The target was proline dehydrogenase from Actinomadura; the sequence used may represent a single domain. The site was a helical surface where hydrophobic patches lay among charged side chains.

Target sequence: MSFPWTNLITAGSTLIAALGGASLTALLSGRAESHRLAHERLMNRAHQRTEGYADFLRIAQADARLLGIAGFRFSHGVPDDEEAQKMIDEMSEIVVVFQGACARVEIVGSEAAASAARRVSEAAALVGQRLRISYLSGQPVDLDAGTAEHAELKRTIDQFSQLCRQELADAD

Starting minibinder: SVEEAKKEYEEALEKFDAYLKKFNKKVAETEINTAAGLLEYIDDLEKLNKLFDKKMAAQIKLYRAEQ

Structure prediction before any mutation:
Amino acid sequence: MSFPWTNLITAGSTLIAALGGASLTALLSGRAESHRLAHERLMNRAHQRTEGYADFLRIAQADARLLGIAGFRFSHGVPDDEEAQKMIDEMSEIVVVFQGACARVEIVGSEAAASAARRVSEAAALVGQRLRISYLSGQPVDLDAGTAEHAELKRTIDQFSQLCRQELADAD
Amino acid sequence: SVEEAKKEYEEALEKFDAYLKKFNKKVAETEINTAAGLLEYIDDLEKLNKLFDKKMAAQIKLYRAEQ
Repeated sequence: MSFPWTNLITAGSTLIAALGGASLTALLSGRAESHRLAHERLMNRAHQRTEGYADFLRIAQADARLLGIAGFRFSHGVPDDEEAQKMIDEMSEIVVVFQGACARVEIVGSEAAASAARRVSEAAALVGQRLRISYLSGQPVDLDAGTAEHAELKRTIDQFSQLCRQELADAD
Repeated sequence: SVEEAKKEYEEALEKFDAYLKKFNKKVAETEINTAAGLLEYIDDLEKLNKLFDKKMAAQIKLYRAEQ
């Protein structure tokens, strides 16, 4: 039985792995939001774009890690109500933050970046939908199918990163 | 074997956790508002995610070995 290892990873790392620890706490507390708004008023357009891309990547990658952890956990069987509710609450909170990051890229980013961010959002929604369906149906996530969907999400995030690199190289 | 898979997972987890702590400290100390800063941040994120992917792959391998 791998109980100690599985529980250690699932229970101890969901929030920290999803957003990289302190970053999630700051985003959820509202202090990071206040700092971001003040900073945006002082920054020029190029700096706002750069910060928007960085925030999107940080949040998207953390969301992908959370979804990966949750997908693996759900492949062991659907969690009991207490554990499932905690995971759902954490995923719901990051969805709000992720939607905000997507909206910011729509506002400050290039059209190509906005399109790439929408593709990331769509891929993340499909992974999240599989988890919701698993919870509601009582059927565990198929590990191979879940892994493939998560890999596709990671691919869309990688495409956004490459677009950022290309835009920065073109501007120079 | 299960023992080999467990060792591989433990090593991958330790590497991921160690890098995550460094990454979080750097993010807390750094303002990302320049092109060079964004490029370095993307590199840091890619390394973090590669370590995470390696940890997850080892975790899945361990899970399957224990089945």

The binder's second helix supplied most of the interface, running from target Ala54 and Leu168 to target Phe72 and Asp144. Every structure described here, and every gain, loss or neutral effect, was computed rather than measured.

## Mutant 1

The binder received leucine in place of Ile32, leucine in place of Tyr41 and tryptophan in place of Met56. Ile32 had touched target Ala54, Tyr41 target Ala54 and Arg58, and Met56 target Phe72. This set was predicted to outperform the start and became the running best. Both leucines kept the old contacts, while Trp56 covered target Gly68 as well as Phe72, and binder Ile60 loosened from target Phe72 and Leu143. The broad indole may fill the space over glycine, although no edit was tested alone.

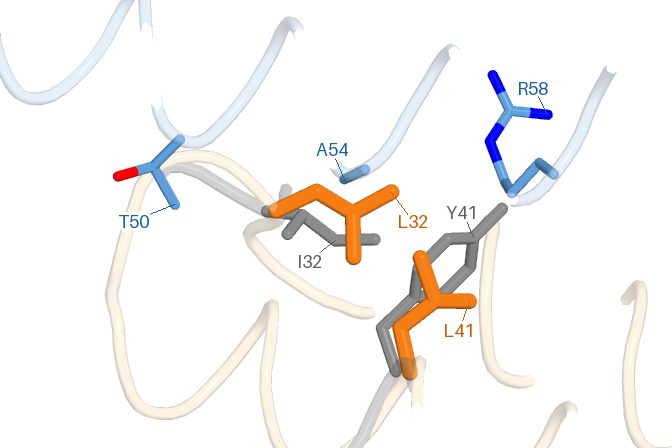
Leucine in place of binder Ile32 and Tyr41, with old side chains gray, new ones orange, and target Thr50, Ala54 and Arg58 blue. In every panel, a dashed line is a polar contact in that particular model; the text follows the consensus of the predictions, so the two can differ.

## Mutant 2

Glutamine was put in place of binder Asn49, which in the running best grazed target Gln61 and Lys154. The modelled complex was about as tight, and the edit was not kept. Gln49 rested against Lys154, and the backbone of binder Leu45 hydrogen-bonded to Gln61. Either amide appeared to suit this polar spot.

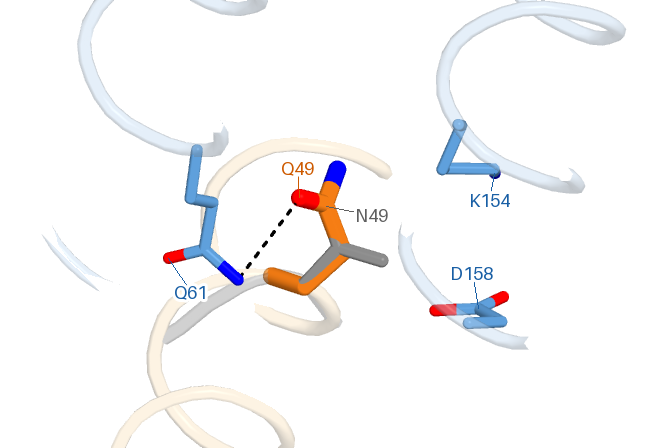
Glutamine in place of binder Asn49, near target Gln61, Lys154 and Asp158.

## Mutant 3

Valine stood in place of binder Leu41, which had lain against target Ala54 and Arg58. The edit shifted predicted binding unfavorably. Val41 scarcely reached Ala54, and binder Leu39 lost target Arg165, though binder Phe23 met Arg58. Valine was probably too short to span the gap.

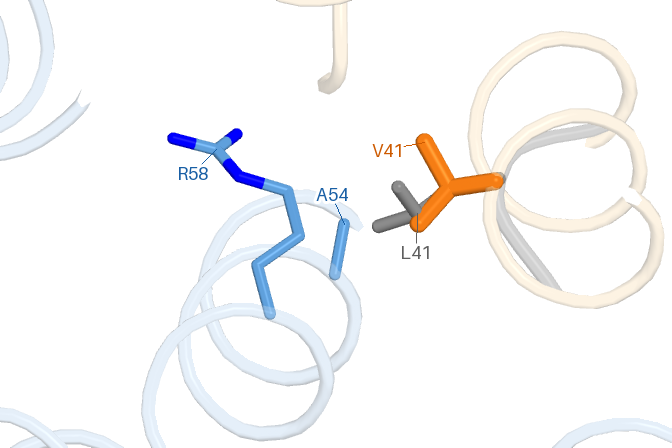
Valine in place of binder Leu41, with the old binder overlaid on the new pose beside target Ala54 and Arg58.

## Mutant 4

This mutant carried valine in place of Ile42, proline in place of Asp43 and leucine in place of Arg64. Ile42 had contacted target Leu57 and Arg165, while Asp43 and Arg64 had formed salt bridges with target Arg165 and Asp144, respectively. Predicted affinity was severely compromised, and no reliable pose emerged. Proline may have distorted the helix, but its effect could not be separated from the lost charges or the smaller valine.

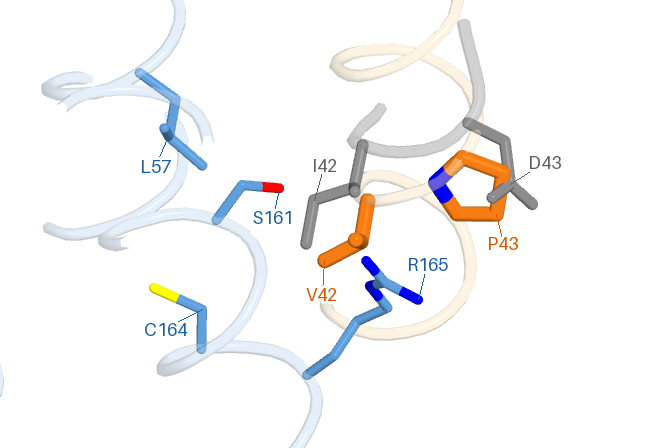
Valine in place of binder Ile42 and proline in place of Asp43, near target Leu57 and Arg165.

## Mutant 5

Tryptophan went in place of Val27, on the binder's first helix against target Arg58. The binder's expected hold stayed about as it was, and valine was retained. Trp27 made a backbone hydrogen bond with Arg58, and the position seemed to have room for a large ring without profiting from it.

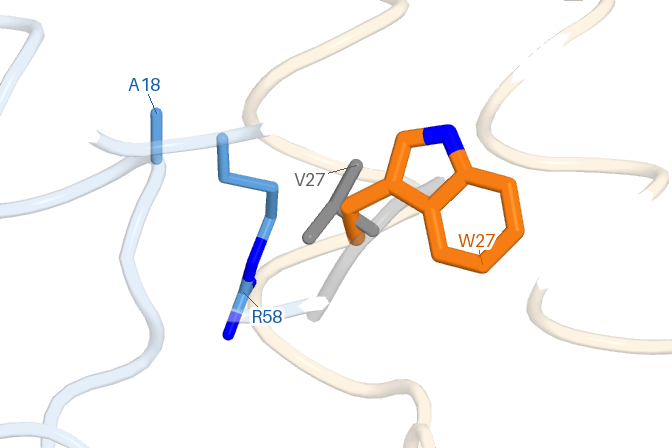
Tryptophan in place of binder Val27, with the old binder overlaid on the new pose near target Ala18 and Arg58.

## Mutant 6

The edits were serine in place of Leu41, phenylalanine in place of Tyr63 and leucine in place of Arg64. Leu41 had touched target Ala54 and Arg58, Tyr63 target Phe72, His76 and Leu143, and Arg64 target Asp144. The set was predicted to fall far below the running best. Ser41 only brushed its partners, Phe63 lay against target Phe3 and Phe72, and Leu64 found no lasting partner. New hydrogen bonds from the binder's loop to target Thr50 and Glu51 apparently could not offset losses at both ends of the helix.

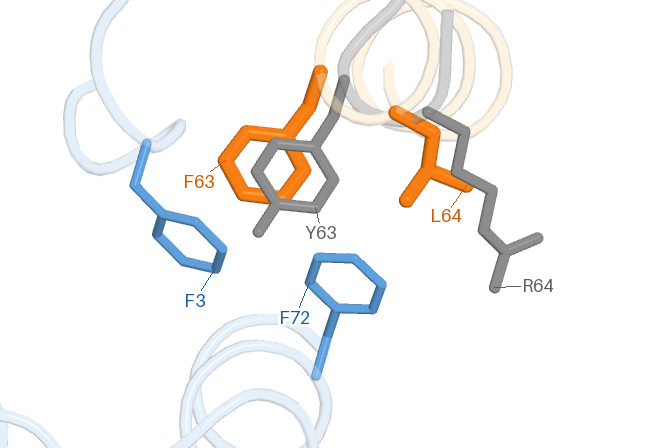
Phenylalanine in place of binder Tyr63 and leucine in place of Arg64, with the old binder overlaid on the new pose near target Phe3 and Phe72.

## Mutant 7

The binder received methionine in place of both Leu39 and Leu41, and phenylalanine in place of Ile42. Leu39 had contacted target Arg165 and Leu168, Leu41 target Ala54 and Arg58, and Ile42 target Leu57 and Arg165. The predicted complex was much weaker, with no dependable arrangement. A ring at position 42 may have crowded the interface, though the methionines could also have contributed.

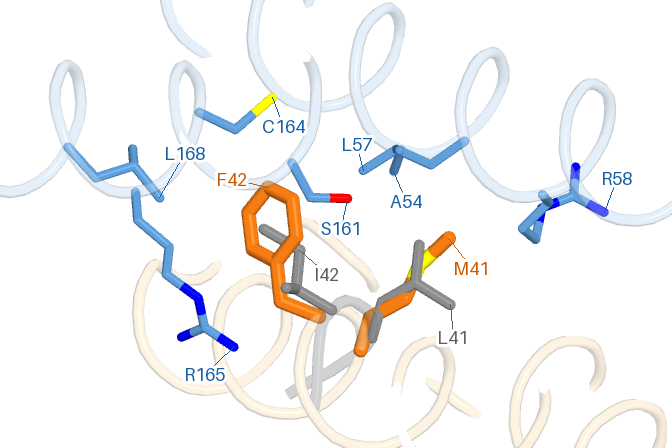
Phenylalanine in place of binder Ile42 and methionine in place of Leu41, laid onto the earlier pose near target Ala54, Leu57, Arg58 and Arg165.

## Mutant 8

Isoleucine stood in place of Leu39, glycine in place of Ile42 and leucine in place of Asp43, three binder residues that had all engaged target Arg165. Computed binding shifted very unfavorably, and the binder could not be placed with confidence. Plausibly, glycine removed packing and destabilized the helix, while leucine left the arginine short of an acidic partner.

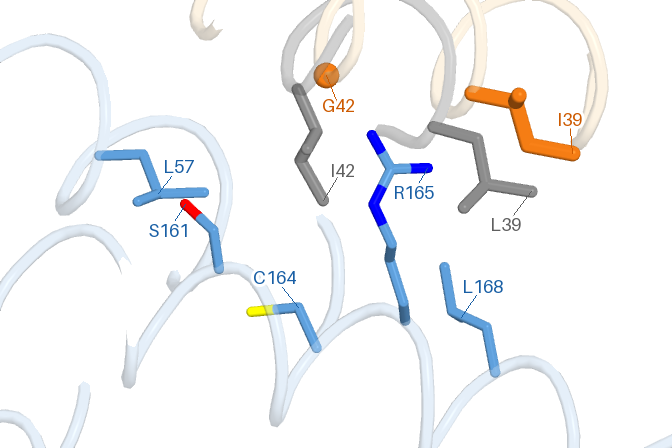
Glycine in place of binder Ile42 and isoleucine in place of Leu39, laid onto the earlier pose near target Leu57, Arg165 and Leu168.

## Mutant 9

This mutant had phenylalanine in place of Leu38, asparagine in place of Glu46 and lysine in place of Ile60. Leu38 had nestled among target Thr50, Tyr53, Ala54 and Leu168, Glu46 had paired with target Arg165, and Ile60 had skimmed target Phe72, Leu143 and Thr147. Predicted affinity dropped sharply, and the pose was uncertain. An oversized ring and a lost salt bridge were both possible causes.

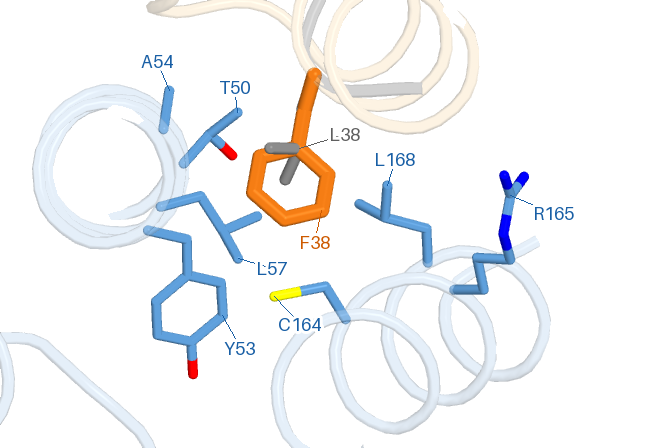
Phenylalanine in place of binder Leu38, laid onto the earlier pose among target Thr50, Tyr53, Ala54 and Leu168.

## Mutant 10

Aspartate went in place of binder Leu39, which had rested on target Arg165 and Leu168. The modelled hold was looser than that of the running best. Asp39 gained a salt bridge and a backbone hydrogen bond with Arg165 but gave up Leu168. Hydrophobic packing was probably worth more than another acid beside an already paired arginine.

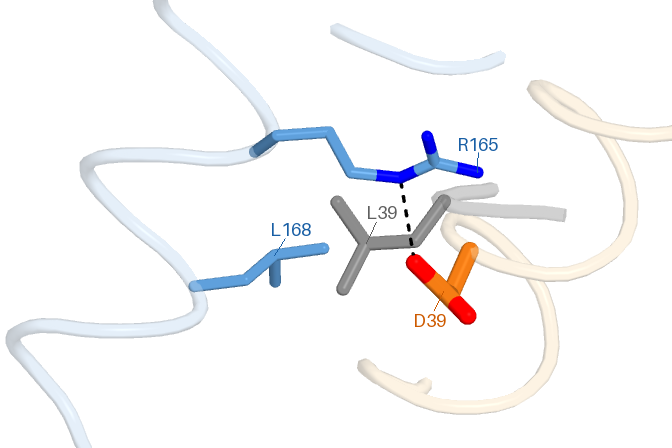
Aspartate in place of binder Leu39, beside target Arg165 and Leu168.

## Mutant 11

The edits were tyrosine in place of Leu32, isoleucine in place of Thr34 and glutamine in place of Phe52. In the binder's loop, Leu32 had touched target Ala54 and Thr34 had grazed target Thr50; the helical Phe52 had leaned on target Arg65. The set was predicted to underperform the running best by a wide margin. Without a trustworthy pose, the contacts offered no explanation.

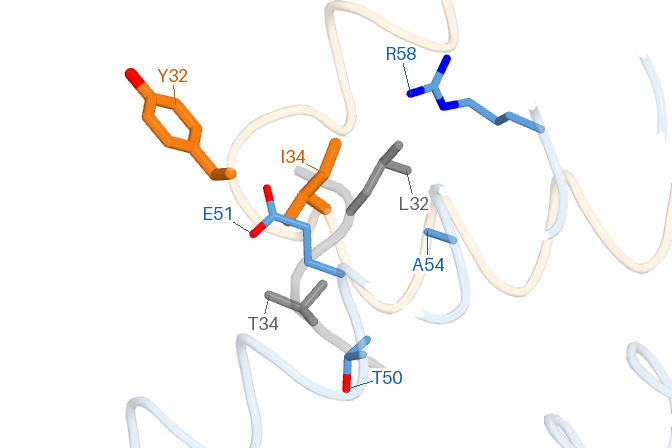
Tyrosine in place of binder Leu32 and isoleucine in place of Thr34, laid onto the earlier pose near target Thr50, Glu51 and Ala54.

## Mutant 12

Isoleucine was put in place of binder Gln59, which had lain against target Phe72. The computed complex was far weaker. Ile59 left Phe72 and only brushed target Phe3. Binder Trp56 gained target Leu8 and Ile69, but binder Tyr63 lost target Leu143, and the salt bridge to target Asp144 broke. The beta-branched side chain may have changed how this end of the helix was seated.

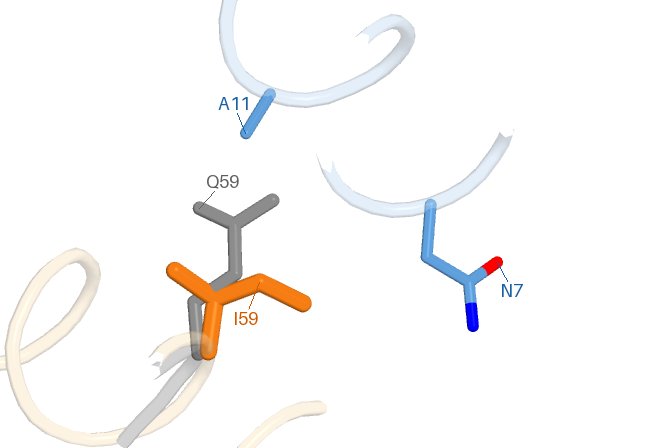
Isoleucine in place of binder Gln59, with the old binder overlaid on the new pose near target Asn7 and Ala11.

## Mutant 13

Alanine stood in place of Phe16, which had reached from the binder's first helix to target Arg65. The edit shifted predicted binding favorably, and this mutant became the running best. Ala16 made no persistent target contact, so contacts did not explain the gain. Alanine may have stabilized the helix or relieved crowding.

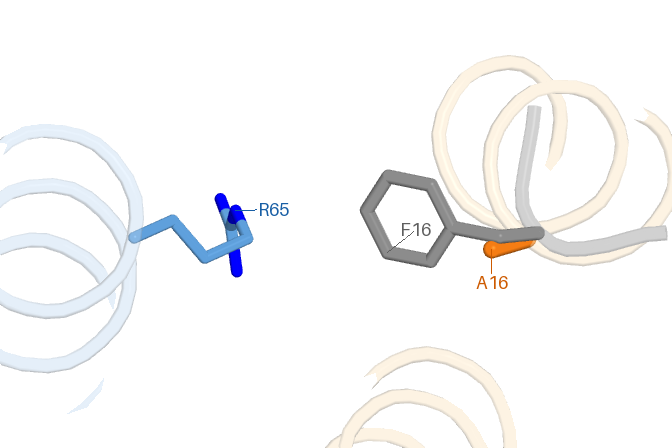
Alanine in place of binder Phe16, near target Arg65.

## Mutant 14

Tyrosine went in place of binder Arg64, the salt-bridge partner of target Asp144. Predicted affinity was essentially unaltered, and arginine stayed. Tyr64 hydrogen-bonded to Asp144 and lay against target Leu143, which probably compensated for the lost charge pair.

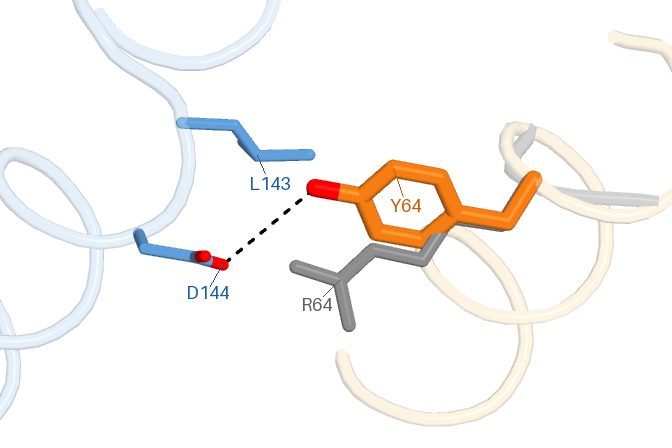
Tyrosine in place of binder Arg64, with the old binder overlaid on the new pose beside target Leu143 and Asp144.

## Mutant 15

Alanine was put in place of binder Leu38, which had sat among target Thr50, Tyr53, Ala54 and Leu168. The expected hold became much looser. Ala38 lost Tyr53 and hardly reached the others, suggesting that this hydrophobic hollow needed filling.

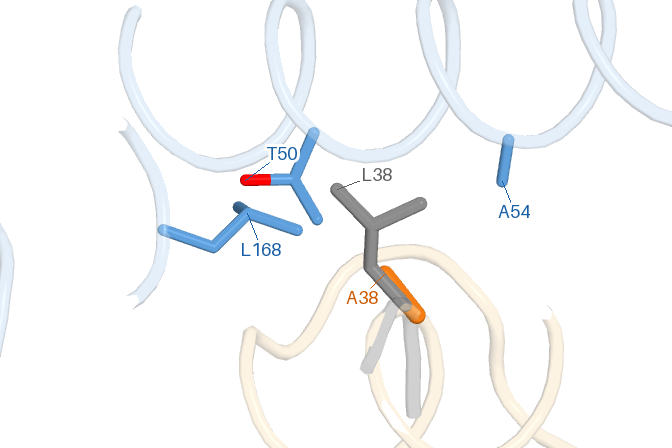
Alanine in place of binder Leu38, with the old binder overlaid on the new pose near target Thr50, Ala54 and Leu168.

## Mutant 16

The binder received phenylalanine in place of both Ala16 and Trp56, and tryptophan in place of Tyr63. Ala16 had lacked a stable partner, Trp56 had covered target Gly68 and Phe72, and Tyr63 had touched target Phe72, His76 and Leu143. The set was predicted to trail the running best by far. Phe16 made no lasting contact, Phe56 added target Ile69, and Trp63 lost Leu143. Restoring Phe16 probably undid the earlier gain, but the shares of the other edits were unresolved.

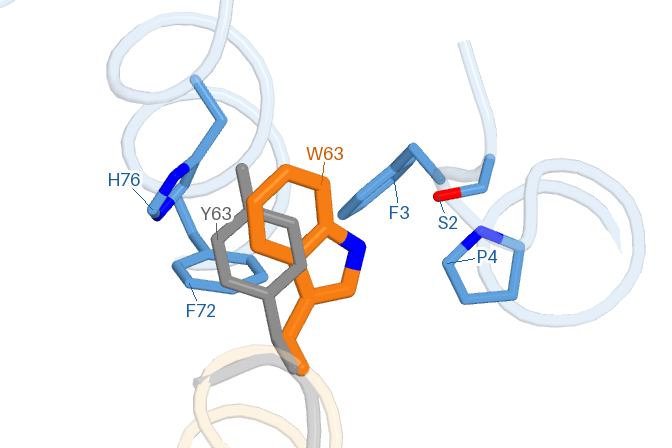
Tryptophan in place of binder Tyr63, with the old binder overlaid on the new pose near target Phe3, Phe72 and His76.

## The resulting design

Mutant 13 was the best overall and was predicted to bind far better than the start. It carried alanine in place of Phe16, leucine in place of Ile32 and Tyr41, and tryptophan in place of Met56.

Final sequence: SVEEAKKEYEEALEKADAYLKKFNKKVAETELNTAAGLLELIDDLEKLNKLFDKKWAAQIKLYRAEQ

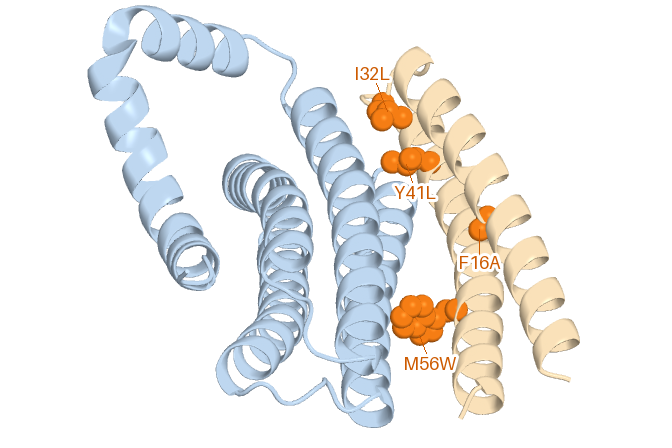
The whole final complex, with the target pale blue, the binder pale orange and side chains that differ from the start as orange spheres.

The predictions favored an aliphatic face early in the binder's second helix: Leu38 in the hollow by target Tyr53, Leu39 on target Leu168 and Leu41 on target Ala54, each supported by a single edit. They also favored keeping Ile42 on target Leu57, and the acidic Asp43 and Glu46 beside target Arg165, although these were changed only in combination. Farther along, the preferred binder surrounded target Phe72 with Trp56, Gln59 and Tyr63, and it kept position 16 on the first helix small.

Binder position 27 tolerated valine or tryptophan, 49 either amide, and 64 arginine or tyrosine. The predictions argued against shortening Leu38 or Leu41, an acid at 39 and isoleucine at 59, and less directly against aromatic rings at 38 or 42 and proline or glycine within the binding helix.